Interviewer: The target is a bacterial HTH araC/xylS-type domain-containing protein.

Target sequence: MRCFDSGELKEYGIPNIEQIAEKLGVSKRYLSDTLKKETGKTSSEHLQRYLIDESKNILLNPAKTVSDVAYELGFEYPPYFSRLFKKKEGISPSGYRELYRMN

Starting minibinder sequence: MSAAEKARKLMEEAAKKGELDNDFVAKVLKEFIKEIRSSKLSPEEKVKNIIRLLLQMYNFVEKYEKANQ

A model of the two together, with the target as the first chain:
């Protein structure tokens, strides 16, 4: 199973930092340095954290499946979203929903 | 209004005028990154806002390019 990094994000529908830089007319180094200066973490780590954090509020909507949430965030392959979520949060998206919905 | 929403509106206006190109997009991005970085937000919130800006501008340009192919 592939881990999240800049190349693997592209394969699952999420642009990596290189693709973003090219599309927006700036250098990859400009974006990477900008993000790293704020927290010392890589662009891939920031993208992953942003997407997982955004997913949490959407997951609490009972009308949406886990696949619906993944597609809404731009993932073209929901099982990859679930694996990334579990890697970052320690529990699956379904487990997160169950835990925080009951509370 | 968020930097990402401000950027989107500027790009929409430029697209209507036929003035949306790489130089304009890069200028808008750099201006709003500068705005976010000079704010009083925490480093984590600055990164969150920069990522949101990047993804929303990327999606806009991608959609614009597909519509004009």
């Amino acid at each position: 199973m592939r881990c999240f990094d800049s190349g693997e994000l592209k394969e699952y529908g999420i642009p990596n930092i290189e693709q973003i830089a090219e599309k927006l007319g700036v250098s990859k180094r400009y974006l990477s340095d900008t993000l790293k200066k704020e927290t010392g973490k890589t662009s891939s780590e920031h993208l992953q954290r942003y997407l997982i954090d955004e997913s949490k509020n959407i997951l609490l909507n009972p009308a949406k499946t886990v696949s619906d949430v993944a597609y809404e965030l731009g993932f073209e392959y929901p099982p990859y979203f679930s694996r990334l979520f579990k890697k970052k949060e320690g529990i699956s998206p379904s487990g997160y929903r169950e835990l925080y919905r009951m509370n | 209004m968020s930097a990402a929403e401000k950027a989107r509106k500027l790009m929409e206006e430029a697209a209507k005028k036929g003035e949306l190109d790489n130089d304009f997009v890069a200028k808008v991005l750099k201006e709003f990154i500068k705005e976010i970085r000079s704010s009083k937000l925490s480093p984590e919130e600055k990164v969150k806002n920069i990522i949101r800006l990047l993804l929303q501008m990327y999606n806009f340009v991608e959609k614009y390019e597909k519509a004009n192919q």

Designer: All structures, and all gains or losses in binding, are computed rather than measured.

Interviewer: The first design changes the binder by Ala26→Val, Glu44→Asp and Val47→Pro. On the target, the alanine touches Gly25, the glutamate grazes Thr39, and the valine meets Glu38 and His46. What happens?

Designer: It ranks about level, so the parent sequence stays. Binder Val26 adds target Val26, Pro47 adds target Thr39, and Asp44 has no lasting partner. These positions seem to tolerate some change.

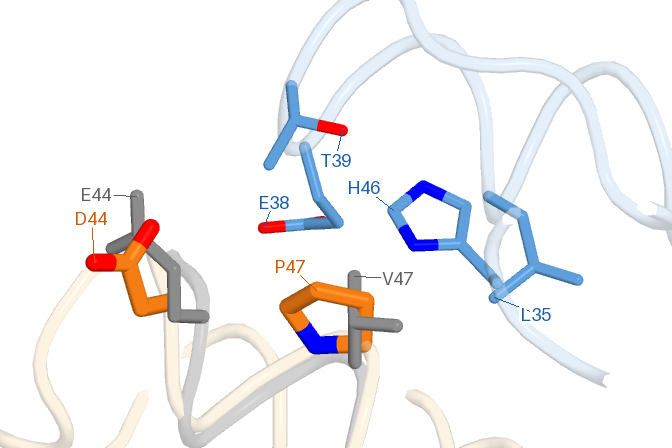
Val47→Pro and Glu44→Asp near target Glu38, Thr39 and His46, with old side chains gray, new ones orange and target residues blue. The close-ups each come from a single predicted structure, whose polar contacts are dashed; the discussion ignores those that don't recur across predictions.

Interviewer: What about Asn22→Ile, Arg52→Met and Tyr58→Gln? The asparagine skims target Lys23 and Leu24, the arginine meets target Tyr50, and the tyrosine covers target Pro15, Ile20 and Lys23.

Designer: Predicted affinity is lower. Ile22 settles against target Leu24 and Gly25, but Met52 only brushes target Tyr50, and Gln58 keeps just target Ile20. Losing the ring's broad coverage may be the cost.

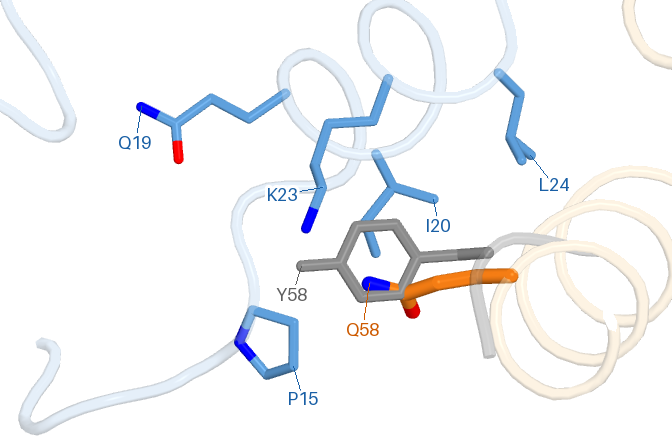
Tyr58→Gln beside target Pro15, Ile20 and Lys23.

Interviewer: And Ile33→Val, Lys48→Asn and Ile51→Met? Ile33 rests on target Tyr30, Lys48 grazes target Tyr50, and Ile51 sits among target Leu35, His46, Leu47 and Tyr50.

Designer: The predicted effect is neutral. Val33 loosens its contact, Asn48 leans on target Tyr50, and Met51 keeps all but target His46. Flexible, nonpolar methionine plausibly fills much the same space.

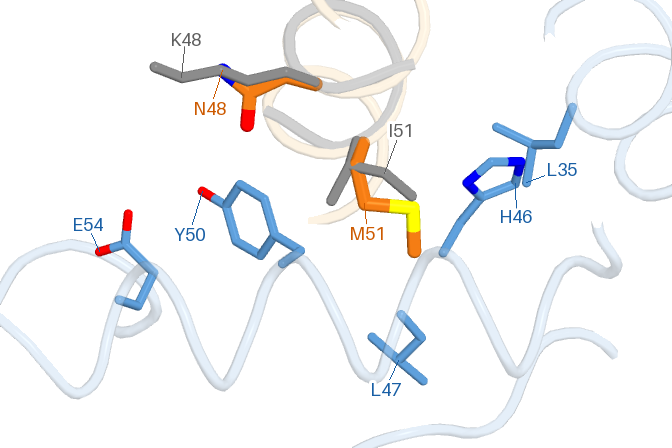
Ile51→Met and Lys48→Asn with target Leu35, His46, Leu47 and Tyr50.

Interviewer: In binder helix 3, Ile50→Ala, Leu55→Ala and Val61→Leu replace residues touching target Leu35, Tyr50 and Lys23, respectively. How does that fare?

Designer: It ranks far lower. No reliable bound arrangement emerges, so I can only infer that the alanines remove needed hydrophobic surface.

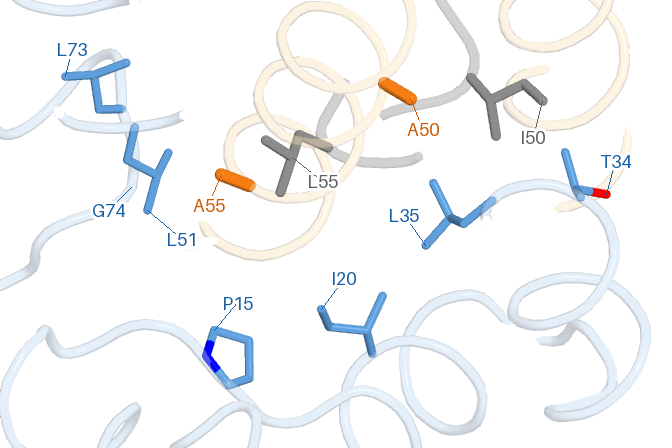
Leu55→Ala and Ile50→Ala with target Pro15, Ile20 and Leu35.

Interviewer: Take Lys30→Arg, Tyr58→Arg and Glu62→Arg. Lys30 lies against target Tyr30, Tyr58 spans target Pro15, Ile20 and Lys23, and Glu62 forms a salt bridge with that lysine.

Designer: This is predicted to weaken binding greatly. Arg30 only skims target Gly25 and Val26, Arg58 meets target Phe4 and Ile20, and Arg62 pairs with target Asp5. Added positive charge near target Lys23 may displace the helix, since binder Met57 and Val61 also lose contacts.

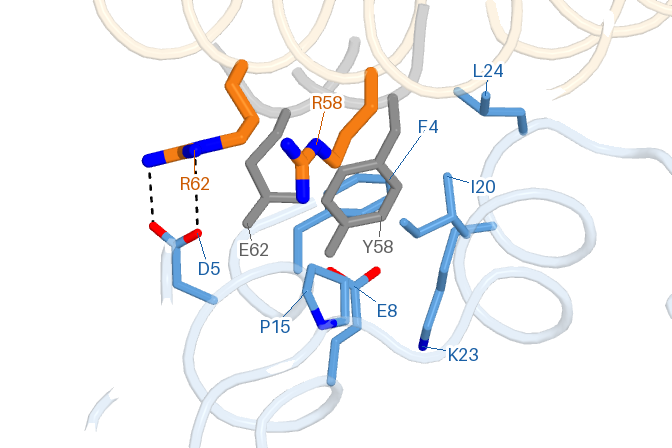
Tyr58→Arg and Glu62→Arg with target Phe4, Asp5, Ile20 and Lys23.

Interviewer: What of Val47→Ala, Tyr58→Phe and Glu62→Ala? The valine touches target Glu38 and His46, and the other two again border target Lys23.

Designer: It ranks higher and becomes the parent sequence. Phe58 covers target Pro15, Gln19, Ile20 and Lys23, and Ala47 keeps target His46. Ala62 gives up its salt bridge, while binder Glu44 gains one with target Lys41. A purely nonpolar ring may suit this patch, though no substitution is isolated.

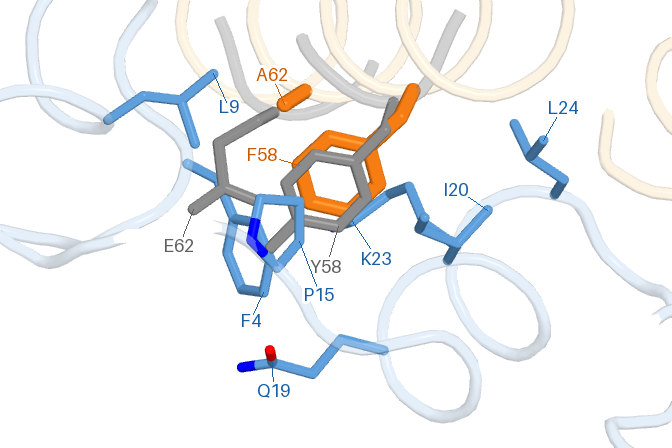
Tyr58→Phe and Glu62→Ala with target Pro15, Gln19, Ile20 and Lys23.

Interviewer: Next come Glu44→Arg, Leu54→Trp and Glu65→Ile. The glutamates pair with target Lys41 and Lys23, and the leucine contacts target Ile20 and Leu31.

Designer: Predicted affinity is much lower. Trp54 additionally reaches target Ile17, Thr34 and Leu35, but both salt bridges vanish and Arg44 approaches the like-charged target Arg49. The electrostatic cost may outweigh the extra packing, or tryptophan may fit poorly.

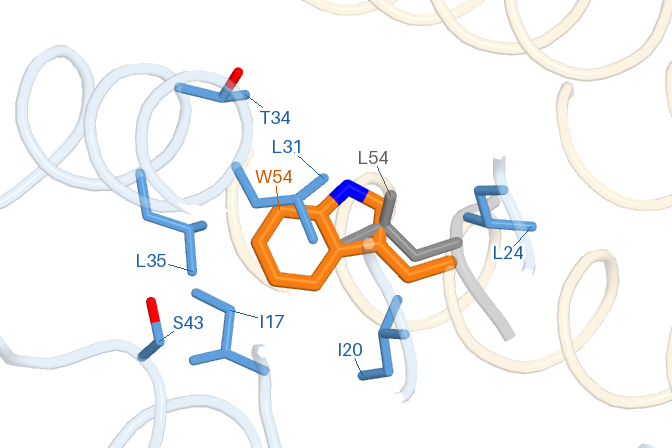
Leu54→Trp among target Ile17, Ile20, Leu31, Thr34 and Leu35.

Interviewer: How about Glu44→Leu, Lys48→Trp and Lys66→Arg? Glu44 pairs with target Lys41, Lys48 brushes target Tyr50, and Lys66 has no regular partner.

Designer: The predicted effect is strongly negative. Leu44 loses the bridge and Arg66 stays free. Trp48 lies against target Tyr50, while binder Ala47 and Ile51 lose target His46 and Leu47, respectively. The bulky ring may lever its neighbours away.

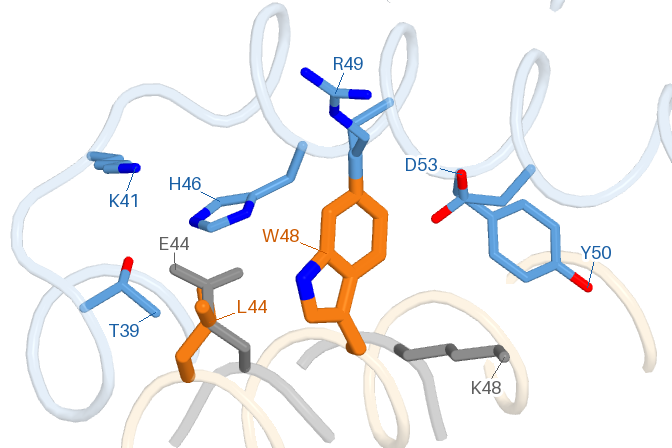
Lys48→Trp and Glu44→Leu near target Lys41, His46 and Tyr50.

Interviewer: And Pro43→Gly, Gln56→Ala and Asn59→Val? The proline grazes target Glu38 and Thr39, the glutamine holds nothing consistently, and the asparagine skims target Leu9.

Designer: These are predicted to boost binding, and all carry forward. Gly43 remains peripheral, but Ala56 meets target Cys3 and Phe4, Val59 meets target Glu8 and Tyr12, and binder Lys63 pairs with that glutamate. Compact nonpolar side chains probably let the target's N-terminal segment settle closer.

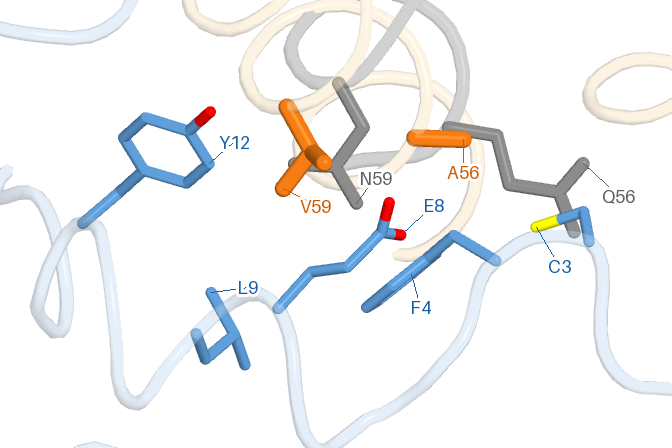
Asn59→Val and Gln56→Ala with target Cys3, Phe4, Glu8 and Tyr12.

Interviewer: Consider Arg8→Asn, Ile50→Pro and Leu54→Asp. Arg8 brushes target Cys3, Ile50 touches target Leu35, and Leu54 sits against target Ile20 and Leu31.

Designer: The design ranks much lower, with no dependable pose to inspect. Proline likely disrupts helix 3, and aspartate would put a charge against hydrophobic side chains.

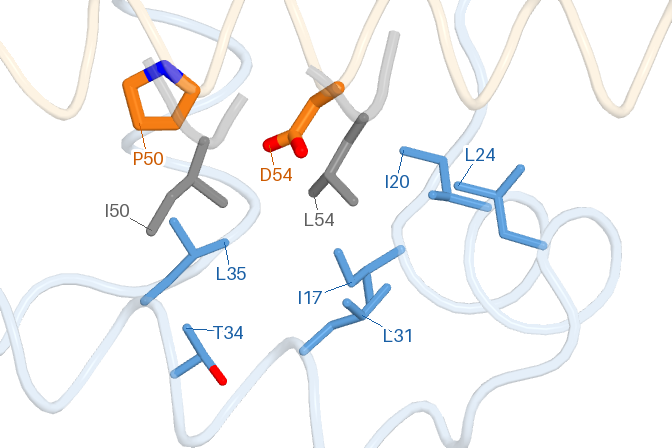
Leu54→Asp and Ile50→Pro, overlaid on the earlier design's pose, with target Ile20, Leu31 and Leu35.

Interviewer: What follows from Arg37→Gln, Glu44→Asp and Phe58→Asn? On the target, the arginine pairs with Glu38 near Lys37, the glutamate meets Thr39 and Lys41, and the ring covers Pro15, Ile20 and Lys23.

Designer: They are predicted to diminish binding sharply. Gln37 touches target Thr34, and neither it nor Asp44 keeps its salt bridge. Asn58 hydrogen-bonds to target Lys23 but loses target Pro15, again suggesting that a polar group cannot replace the ring.

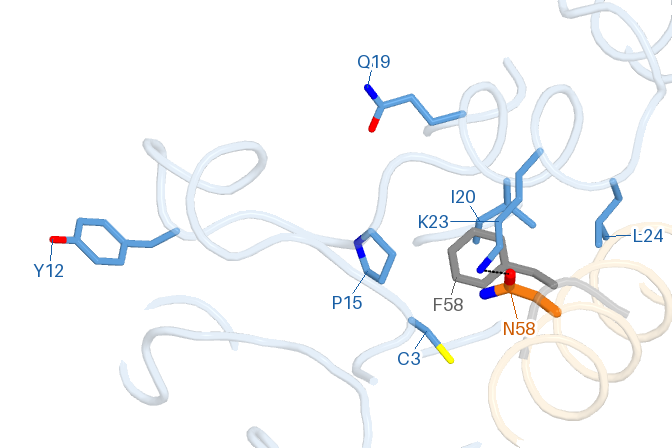
Phe58→Asn beside target Pro15, Ile20 and Lys23.

Interviewer: Now Ala4→Tyr, Leu29→Lys and Val61→Asp. Ala4 touches target Cys3, Leu29 in helix 2 rests on target Leu24 and Val26, and Val61 meets target Lys23.

Designer: Predicted affinity is far lower. Tyr4 loses its contact and Lys29 keeps only target Leu24, although Asp61 forms a salt bridge with target Lys23. That pairing apparently cannot repay the lost nonpolar contact.

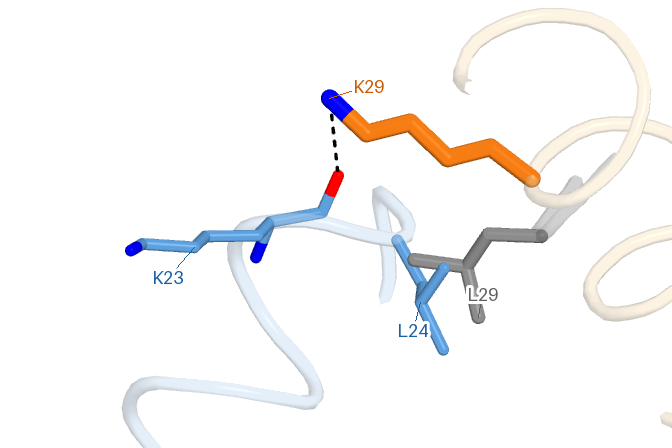
Leu29→Lys near target Lys23 and Leu24, with the old binder overlaid on the new pose.

Interviewer: What about Ala26→Ser, Ile51→Phe and Glu65→Leu? Ala26 skims the region around target Gly25, Ile51 sits among target Leu35, His46, Leu47 and Tyr50, and Glu65 pairs with target Lys23.

Designer: It ranks far lower. Ser26 touches target Gly25 and Phe51 keeps the isoleucine's partners, so the contacts explain little beyond Leu65 losing the salt bridge. Both designs lacking binder Glu65 fall steeply, though a rigid ring at 51 may also contribute here.

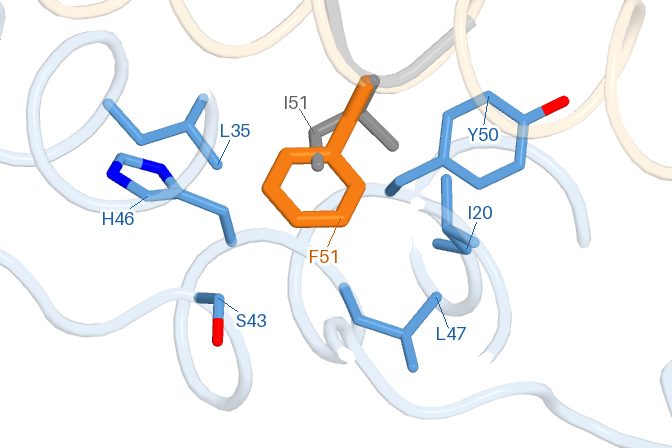
Ile51→Phe among target Leu35, His46, Leu47 and Tyr50.

Interviewer: And Glu5→Tyr, Val25→Met and Leu54→Tyr? Glu5 touches target Cys3, Val25 target Leu24, and Leu54 target Ile20 and Leu31.

Designer: Predicted affinity is essentially unchanged, and the parent sequence stays. Tyr5 loosens its contact and Met25 keeps its own. Tyr54 adds target Ile17 and Leu35 and hydrogen-bonds to the backbone of target Leu31. A ring can evidently fit here, perhaps helped by that bond.

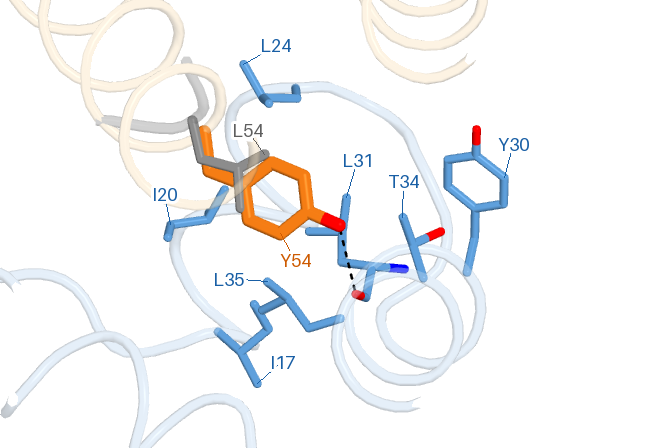
Leu54→Tyr among target Ile17, Ile20, Leu31 and Leu35.

Interviewer: Take Lys30→Leu, Ile50→Arg and Phe58→Asp. Lys30 meets target Tyr30, Ile50 target Leu35, and Phe58 target Pro15, Ile20 and Lys23.

Designer: This is predicted to weaken binding severely. The binder cannot be placed with confidence, but introducing charges at hydrophobic positions 50 and 58 is a likely cause.

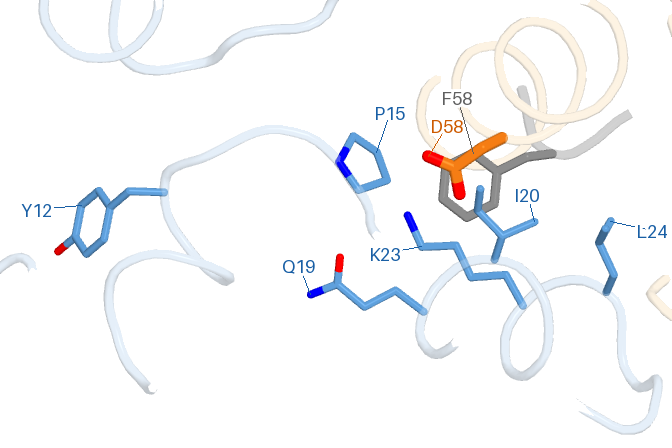
Phe58→Asp with target Pro15, Ile20 and Lys23.

Interviewer: How do Lys30→Arg, Lys48→His and Arg52→Glu fare? Lys30 rests on target Tyr30, Lys48 grazes target Tyr50, and Arg52 touches target Cys3 and Tyr50.

Designer: The predicted effect is positive, making this the parent sequence. His48 sits more firmly against target Tyr50, while Arg30 and Glu52 keep their predecessors' partners. A modest ring or reduced positive charge may help, but the contacts don't settle it.

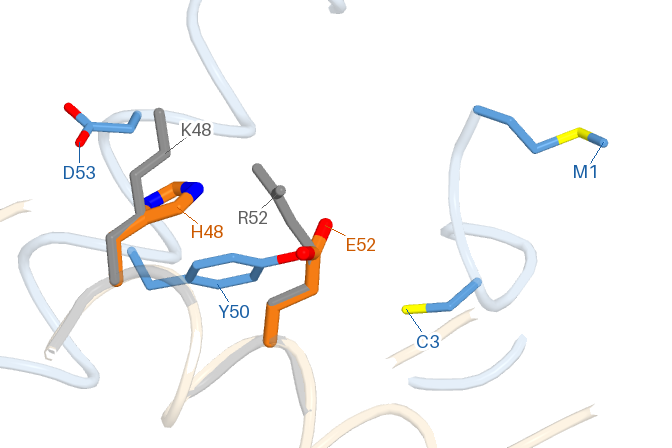
Arg52→Glu and Lys48→His near target Cys3 and Tyr50.

Interviewer: Next are Glu5→Arg, Val25→Ile and Lys66→Arg. Glu5 brushes target Met1, Arg2 and Cys3, Val25 touches target Leu24, and Lys66 now pairs with target Glu11.

Designer: It ranks about the same and isn't kept. Arg5 lies against target Met1 and Cys3, Ile25 retains its contact, and Arg66 keeps the bridge while adding target Tyr12. Extra contact at these edges seems to matter little.

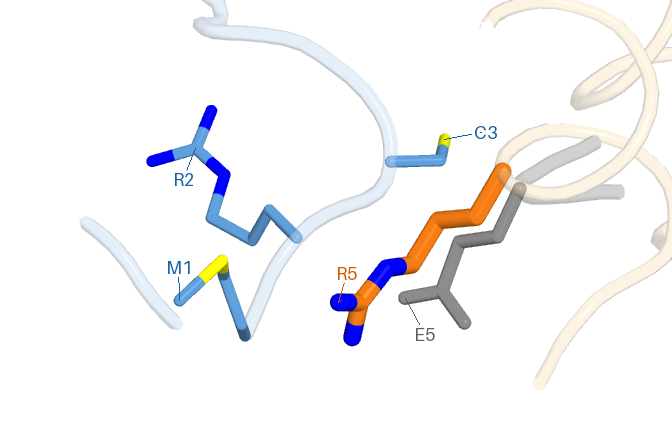
Glu5→Arg beside target Met1, Arg2 and Cys3.

Interviewer: And Ala47→Phe, Ile51→Tyr and Glu52→Asp? On the target, the alanine meets His46, the isoleucine Leu35, His46, Leu47 and Tyr50, and the glutamate Cys3 and Tyr50.

Designer: They are predicted to diminish binding greatly. Phe47 shifts to target Leu35 and Thr39, Tyr51 keeps only target Leu47, and Asp52 only target Cys3. Binder Glu44 also loses its salt bridge. The added rings probably crowd this stretch of helix out of position.

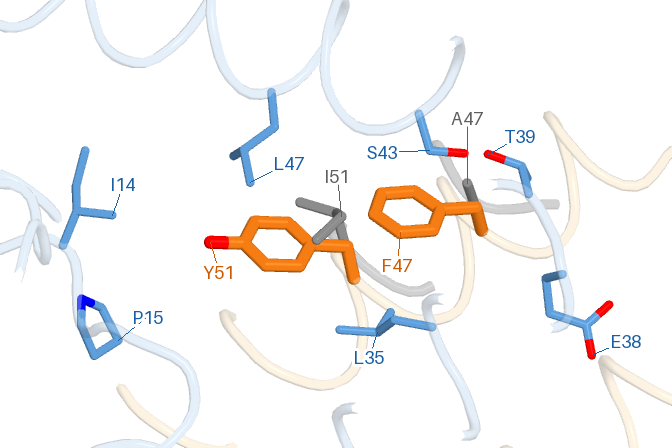
Ile51→Tyr and Ala47→Phe with target Leu35, Thr39 and Leu47.

Interviewer: What of Glu44→Ala, Val61→Ile and Ala62→Glu? Glu44 engages target Thr39 and Lys41, Val61 target Lys23 and Leu24, and Ala62 target Tyr12.

Designer: Predicted affinity holds steady, so the parent sequence remains. Ala44 loses its salt bridge, Ile61 keeps only target Lys23, and Glu62 gains a bridge to that lysine. Either the changes offset each other or neither bridge matters much.

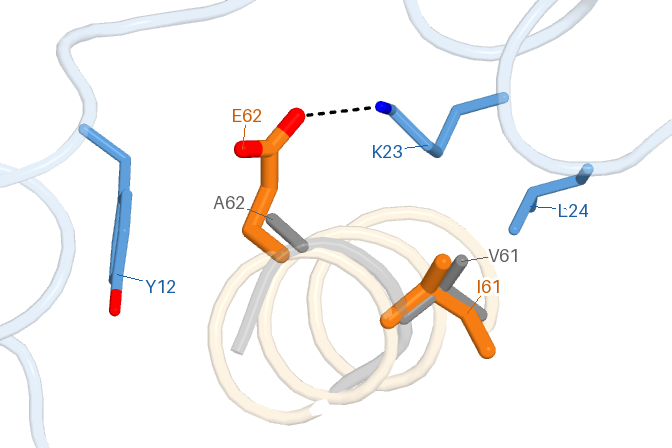
Ala62→Glu and Val61→Ile near target Tyr12, Lys23 and Leu24.

Interviewer: Which design ranks highest overall?

Designer: The one combining Val47→Ala, Tyr58→Phe and Glu62→Ala, then Pro43→Gly, Gln56→Ala and Asn59→Val, then Lys30→Arg, Lys48→His and Arg52→Glu. It ranks far higher than the start, and its interface is confidently predicted.

Its sequence: MSAAEKARKLMEEAAKKGELDNDFVAKVLREFIKEIRSSKLSGEEKAHNIIELLLAMFVFVAKYEKANQ

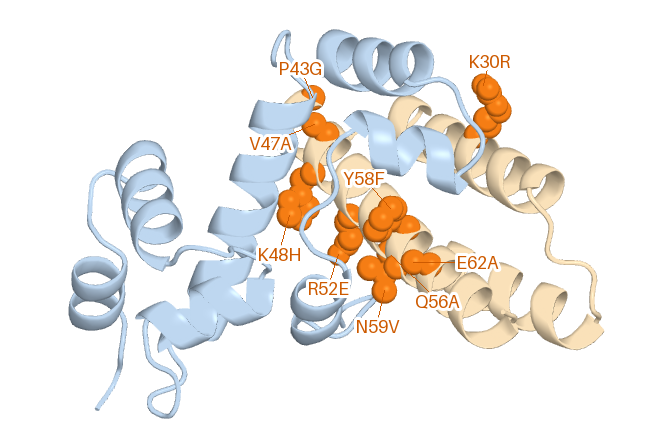
The final complex, with the target pale blue, the binder pale orange and side chains differing from the start as orange spheres.

Interviewer: So what does this target want from a binder?

Designer: The predictions favor a hydrophobic face on helix 3, where binder Ile50, Ile51, Leu54, Leu55 and Phe58 cover target Pro15, Ile20, Leu31, Leu35, Leu47 and Tyr50. Binder position 51 suits isoleucine or methionine, 54 leucine or tyrosine, and 58 an aromatic ring. From helix 2, nonpolar Val25 and Leu29 cover target Leu24.

Around that core, they favor compact Ala56 and Val59 against the target's N-terminal segment, a moderately sized residue at 48 against target Tyr50, and Glu65 paired with target Lys23. Salt bridges from binder positions 44 and 62 look more negotiable.

Because substitutions come in groups, each preference is an inference. The predictions argue against charges at binder positions 29, 50, 54 and 58, trimming 50 and 55 to alanine, proline at 50, aromatic rings at 51, and added positive charge facing target Lys23.